Biochemist: How does an antibody hold a surface crowded with charged and polar side chains, with only small hydrophobic patches between them? The target is a DUF4286 family protein from Nonomuraea.

Its sequence: MTKRPGVMVAMFDIPDSLDEEFNTWYEEEHIPEKIGRVPGFLSARRYKALDGRPNYLCIYELEDVSVVDNPDYQQNYRNGTVTTERMKAKAKTFYRNVYVQIHEAANGLPLPE

The starting Fv, numbered sequentially along each chain: VH: EVQLVQSGAEVKKPGESLKISCKGSGYTFTDDWMHWVRQAPGQRLEWMGSIFVYSGDPAYNQKFKDRFVFSLDTSVSTAYLQISSLKAEDTAVYYCARNDGVALDYWGQGTTVTVSS VL: DIQMTQSPSSVSASVGDRVTITCSASQGINNYLNWYQQKPGKAPKLLIYHASYLESGVPSRFSGSGSGTDFTLTISSLQPEDFATYYCQYFGPERSTFGGGTKLEIK

Structural biologist: Polar groups need partners to replace the water they lose. At the outset, the heavy chain meets target P15 to L18 and E85 to K92, while the light chain meets V82 and E85. All structures and outcomes here are computed predictions about the interface, not measurements.

Biochemist: Heavy-chain F52 rests against target K90, A91 and K92. Would F52M strengthen the predicted grip?

Structural biologist: Yes, it strengthens modelled binding and becomes the parent sequence, the baseline for the next step. Methionine keeps only A91 and K92, while light-chain N30 gains a hydrogen bond to target N79. The benefit may be indirect.

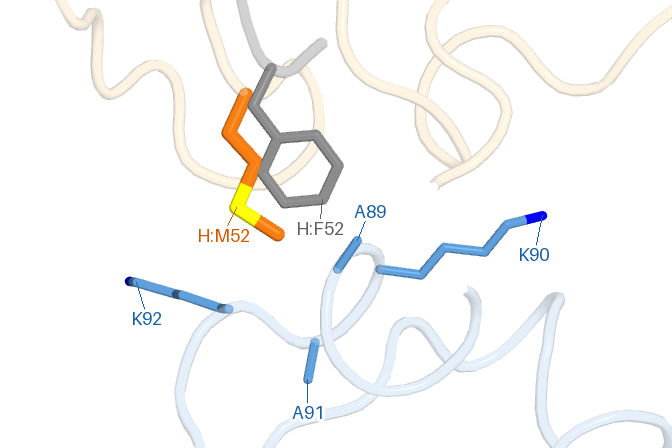
Heavy-chain F52M near target K90, A91 and K92, with the old side chain gray, the new orange and target residues blue. Each close-up shows one of several predicted models, with close polar atoms joined by dashes; the text counts only contacts that most of the models share.

Biochemist: Heavy-chain V102 touches target V82, E85 and R86; light-chain Y32 hydrogen-bonds to E85. Before I order V102L with Y32N, do they hurt predicted binding?

Structural biologist: Yes, it suffers, and no reliable pose emerges. Asparagine may fall short of E85, or leucine may crowd the helix.

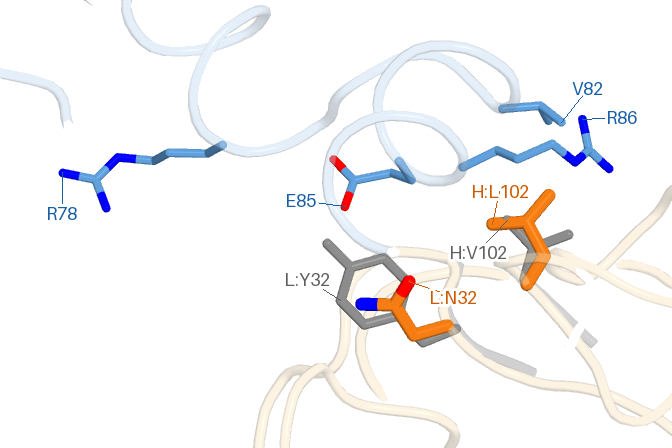
Heavy-chain V102L and light-chain Y32N near target V82, E85 and R86.

Biochemist: Heavy-chain D31 hydrogen-bonds to target S17, and Y54 to target D13 and R53; heavy-chain D100 pairs with target R86. Do D31Y, Y54I and D100Y weaken or strengthen the modelled grip?

Structural biologist: They weaken it greatly, leaving the placement uncertain. Removing a salt bridge and several hydrogen bonds together is a plausible cause.

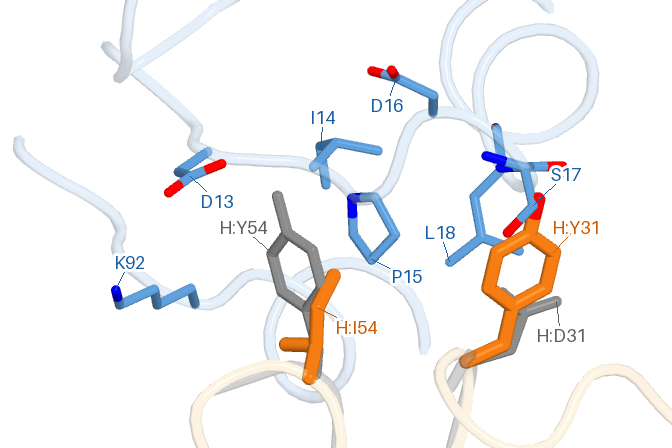
Heavy-chain D31Y and Y54I, overlaid on the earlier pose, near target D13, P15 and S17.

Biochemist: Heavy-chain W33 hydrogen-bonds to the target's A89 backbone; heavy-chain V53 and light-chain F91 lack stable contacts. Would W33Y, V53A and F91Y be expected to raise or lower binding?

Structural biologist: Lower it, most likely. Y33 keeps that bond, and light-chain H50 gains one to target G80, though light-chain N30 loses target N79. These contacts don't clearly explain the drop.

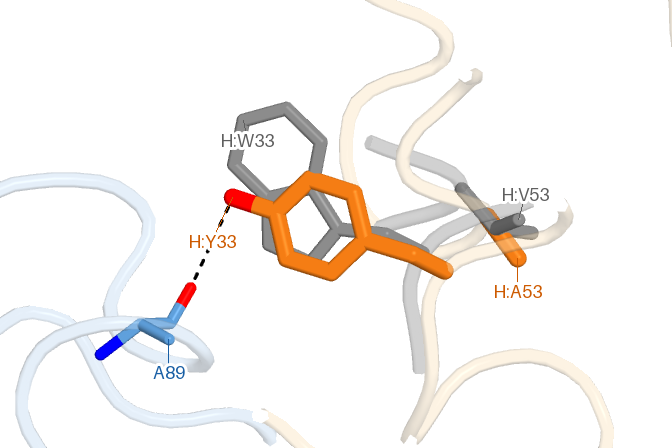
Heavy-chain W33Y and V53A near target A89.

Biochemist: Heavy-chain M52 lies against target A91 and K92. Would M52W tighten the grip?

Structural biologist: No, predicted binding stays roughly level, so methionine remains. Tryptophan touches target K90 and K92. Heavy-chain W33 gains contact with K92 as heavy-chain Y54 and S55 lose it, perhaps an even trade.

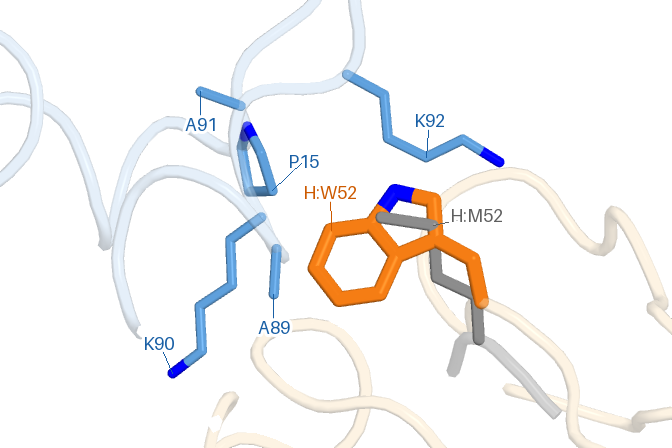
Heavy-chain M52W near target K90, A91 and K92.

Biochemist: Heavy-chain M52 and Y54 both touch target K92, and heavy-chain D100 pairs with target R86. Before ordering M52Y, Y54I and D100W, should I expect harm?

Structural biologist: Yes, predicted binding suffers badly, with no dependable pose. Again, losing the tyrosine's hydroxyl and the aspartate's charge may leave target groups unpaired.

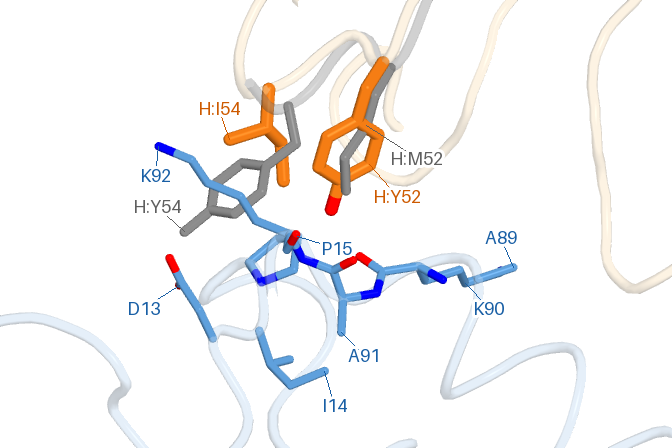
Heavy-chain M52Y and Y54I, overlaid on the earlier pose, near target D13, P15 and K92.

Biochemist: Heavy-chain Y54 leans on target P15 and K92 while bonding to target D13 and R53. Does Y54V alone weaken or strengthen the grip?

Structural biologist: It weakens the predicted grip, and the pose becomes uncertain. Valine is short and has no hydroxyl, so it probably cannot reach or satisfy those partners.

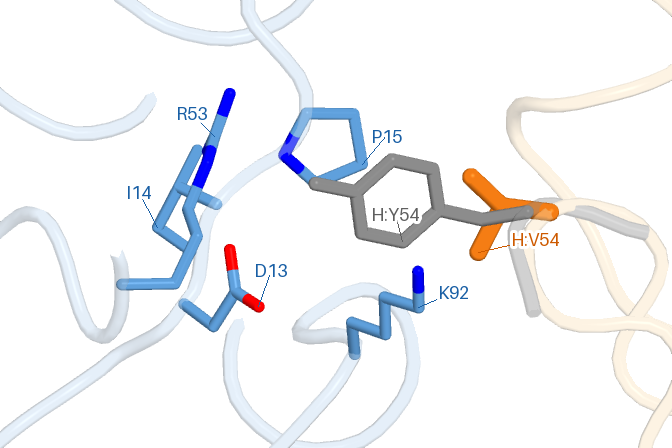
Heavy-chain Y54V near target D13, P15, R53 and K92.

Biochemist: In the heavy chain, D31 contacts target S17 and L18, M52 target A91 and K92, and V102 target V82, E85 and R86. Would D31N, M52W and V102P raise or lower expected binding?

Structural biologist: Raise it substantially, and all three enter the parent sequence. The pose shifts. N31 keeps S17 and adds a hydrogen bond to the L18 backbone. W52 spreads across target D13, I14, P15 and K92 and bonds to the K90 backbone, while P102 sits against target E85 and A89. Heavy-chain T30 and W33 gain bonds to S17 and the K90 backbone respectively, though heavy-chain Y54 loses D13 and K92. Since M52W alone is neutral, tryptophan's broader fit seems to depend on its companions.

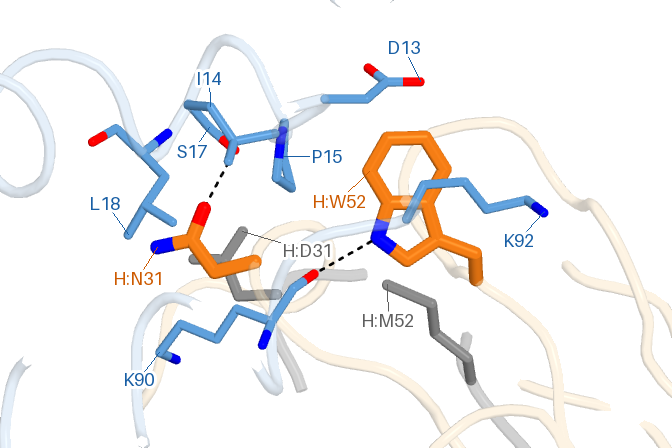
Heavy-chain M52W and D31N near target P15, S17, L18, K90 and K92.

Biochemist: Heavy-chain T30 now hydrogen-bonds to target S17. Would T30I strengthen the grip?

Structural biologist: No, computed binding hardly moves, and threonine stays. Isoleucine only grazes target P15 and S17, and heavy-chain N31 loses its bond to target L18. Those bonds appear dispensable.

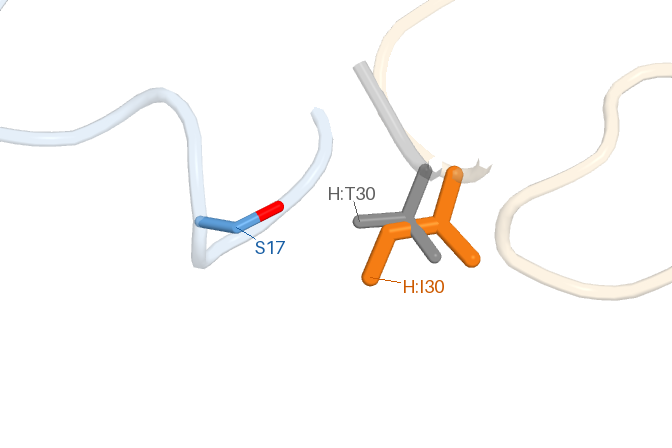
Heavy-chain T30I near target S17.

Biochemist: In the heavy chain, N31 bonds to target S17 and L18, D32 pairs with target K90, and G101 skims target R86 and A89. Before N31I, D32L and G101V go on the order sheet, do they hurt?

Structural biologist: Yes, modelled binding suffers severely. The pose moves, leaving I31 with glancing contacts, L32 against K90 and V101 against R86. Heavy-chain W33 loses both bonds to the target backbone. Hydrophobic contact apparently cannot replace this polar network.

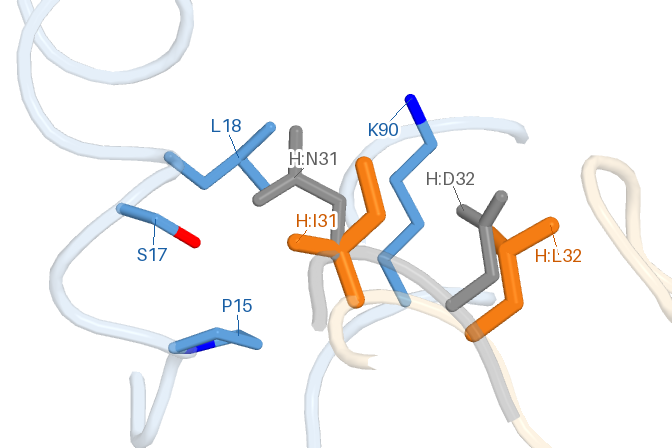
Heavy-chain N31I and D32L near target S17, L18 and K90.

Biochemist: Heavy-chain D100 forms salt bridges with target R86 and K90; light-chain Y32 bonds to target E85. Do D100E and Y32W weaken or strengthen the predicted grip?

Structural biologist: They weaken it sharply, with no trustworthy pose. Both look conservative, but glutamate's extra carbon may misplace the charge, and tryptophan is bulkier and lacks the hydroxyl. Either could be responsible.

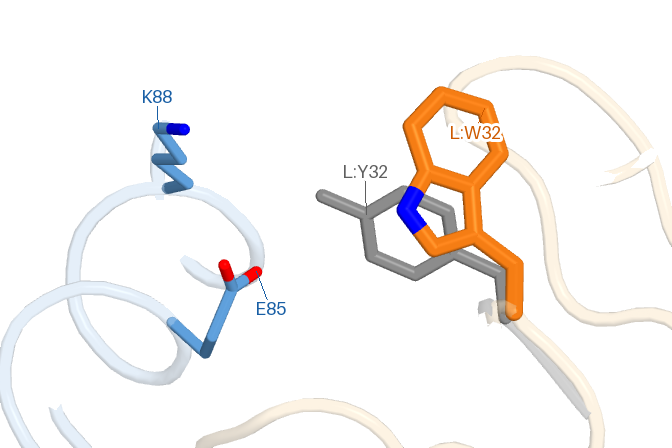
Light-chain Y32W, overlaid on the earlier pose, near target E85 and K88.

Biochemist: Heavy-chain Y54 now rests on target P15 and D16, hydrogen-bonding to the latter. Would Y54R raise or lower expected binding?

Structural biologist: Lower it, most likely by a lot, and the pose is unresolved. Arginine could in principle pair with D16, so this and the valine result suggest that the ring against P15 matters.

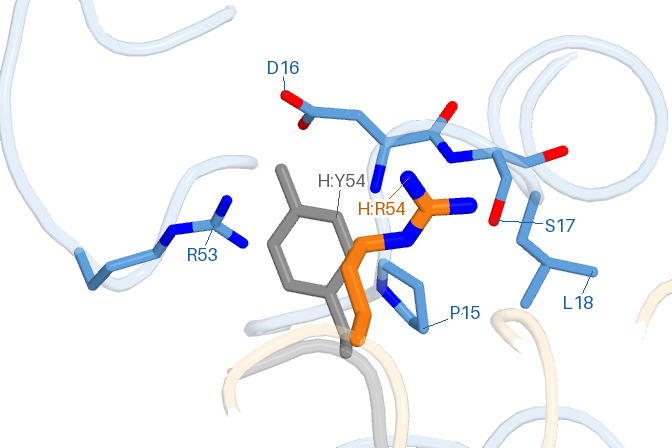
Heavy-chain Y54R, overlaid on the earlier pose, near target P15 and D16.

Biochemist: Light-chain N31 has no persistent contact, and light-chain Y53 touches target V82. Would N31L with Y53R strengthen the grip?

Structural biologist: Yes, predicted binding strengthens, and both join the parent sequence. Leucine meets target N79. Arginine keeps V82 and hydrogen-bonds to N79 and the G80 backbone. Light-chain N30, Y32 and H50 add bonds to target R78, K88 and N79 respectively. Arginine's long stem and donor-rich tip plausibly suit this loop, though leucine may contribute too.

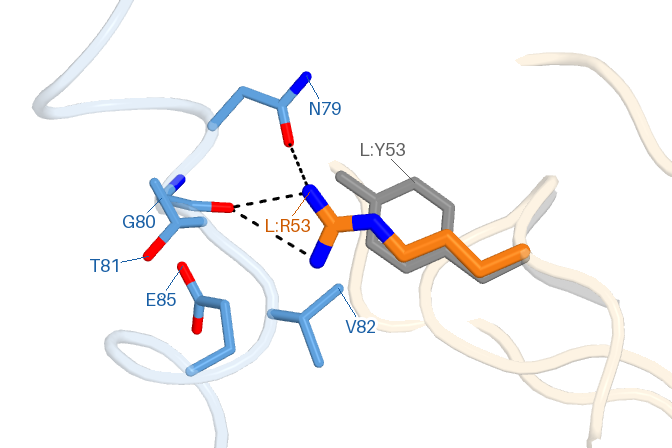
Light-chain Y53R near target N79, G80 and V82.

Biochemist: Heavy-chain N31 bonds to target S17, heavy-chain W52 covers target D13 to P15, and light-chain R53 holds target N79 and G80. Before I order N31D, W52F and R53Y, do they hurt?

Structural biologist: Yes, computed binding falls steeply, without a settled pose. All three restore starting residues, which may no longer suit an interface that has shifted.

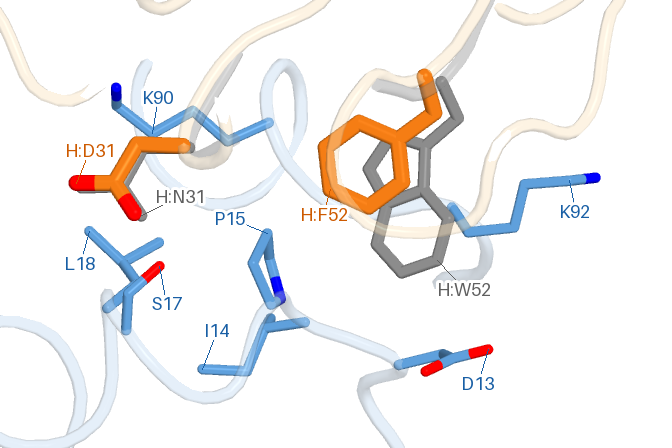
Heavy-chain W52F and N31D, overlaid on the earlier pose, near target P15, S17 and K90.

Biochemist: Heavy-chain N31 contacts target S17 and L18, heavy-chain D100 target R86 and K90, and light-chain Y32 target E85 and K88. Do N31K, D100E and Y32S loosen or tighten the modelled grip?

Structural biologist: They loosen it greatly, and the contacts cannot be assigned reliably. Lysine may repel K90, glutamate may overreach, and serine probably cannot span tyrosine's distance. This step doesn't separate them.

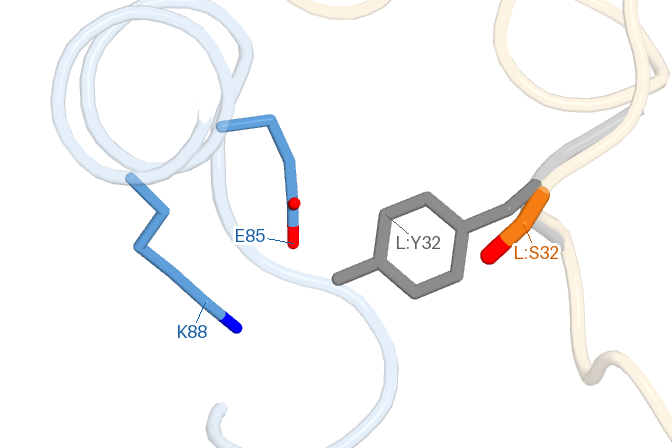
Light-chain Y32S, overlaid on the earlier pose, near target E85 and K88.

Biochemist: Heavy-chain T30 now only brushes target P15 and S17; light-chain G92 and S96 make no lasting contact. Would T30I, G92E and S96T raise or lower expected binding?

Structural biologist: Raise it, most likely, so all are kept. None gains a firm contact itself, but heavy-chain N31 bonds through its backbone to target K90, and light-chain P93 reaches target A89. With T30I neutral earlier, an adjusted light-chain loop is a possible, unproven explanation.

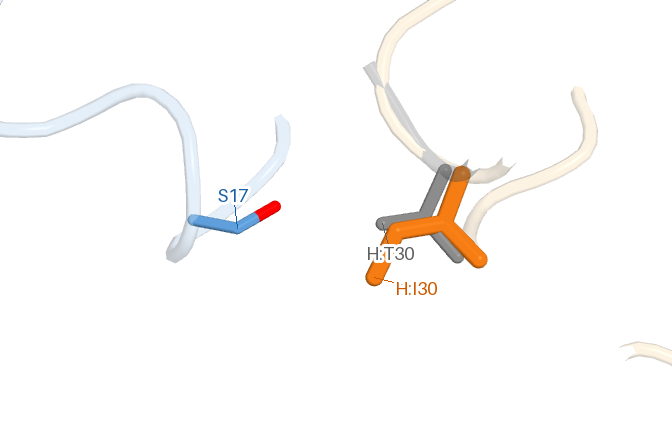
Heavy-chain T30I near target S17.

Biochemist: Which design comes out best overall?

Structural biologist: That last one, with a confidently modelled interface and far better predicted binding than the start: VH: EVQLVQSGAEVKKPGESLKISCKGSGYTFINDWMHWVRQAPGQRLEWMGSIWVYSGDPAYNQKFKDRFVFSLDTSVSTAYLQISSLKAEDTAVYYCARNDGPALDYWGQGTTVTVSS VL: DIQMTQSPSSVSASVGDRVTITCSASQGINLYLNWYQQKPGKAPKLLIYHASRLESGVPSRFSGSGSGTDFTLTISSLQPEDFATYYCQYFEPERTTFGGGTKLEIK

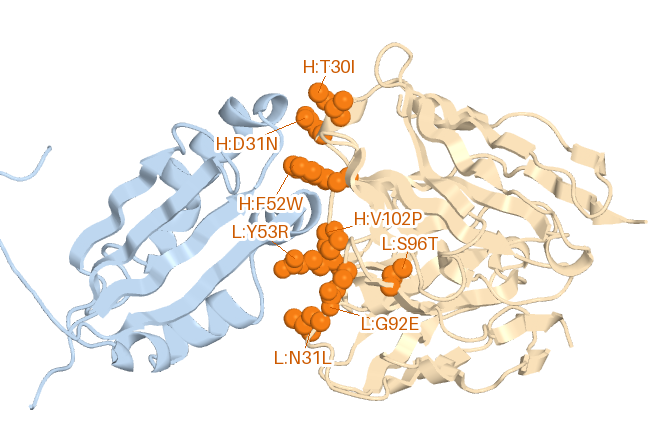
The final complex, with the target pale blue, the binder pale orange and side chains that differ from the start as orange spheres.

Biochemist: So what does this target want from a binder?

Structural biologist: The predictions favor acids facing its basic residues: heavy-chain D32 at target K90, heavy-chain D100 at R86 and K90, and heavy-chain D57 and light-chain E94 at K92, although those last two are never varied.

They also favor aromatics that both pack and hydrogen-bond: heavy-chain W33 and W52 along target A89 to K92, heavy-chain Y54 at target P15 and D16, and light-chain Y32 at target E85. Around these, heavy-chain N31 offers a small polar side chain to target S17, heavy-chain P102 fits compactly against the helix, and light-chain L31 and R53 engage the target's N79 loop.

The predictions argue most directly against replacing heavy-chain Y54. Steps that alter heavy-chain D100 or light-chain Y32, or make heavy-chain 31 and 32 hydrophobic, also fare poorly, though that evidence comes from combined changes.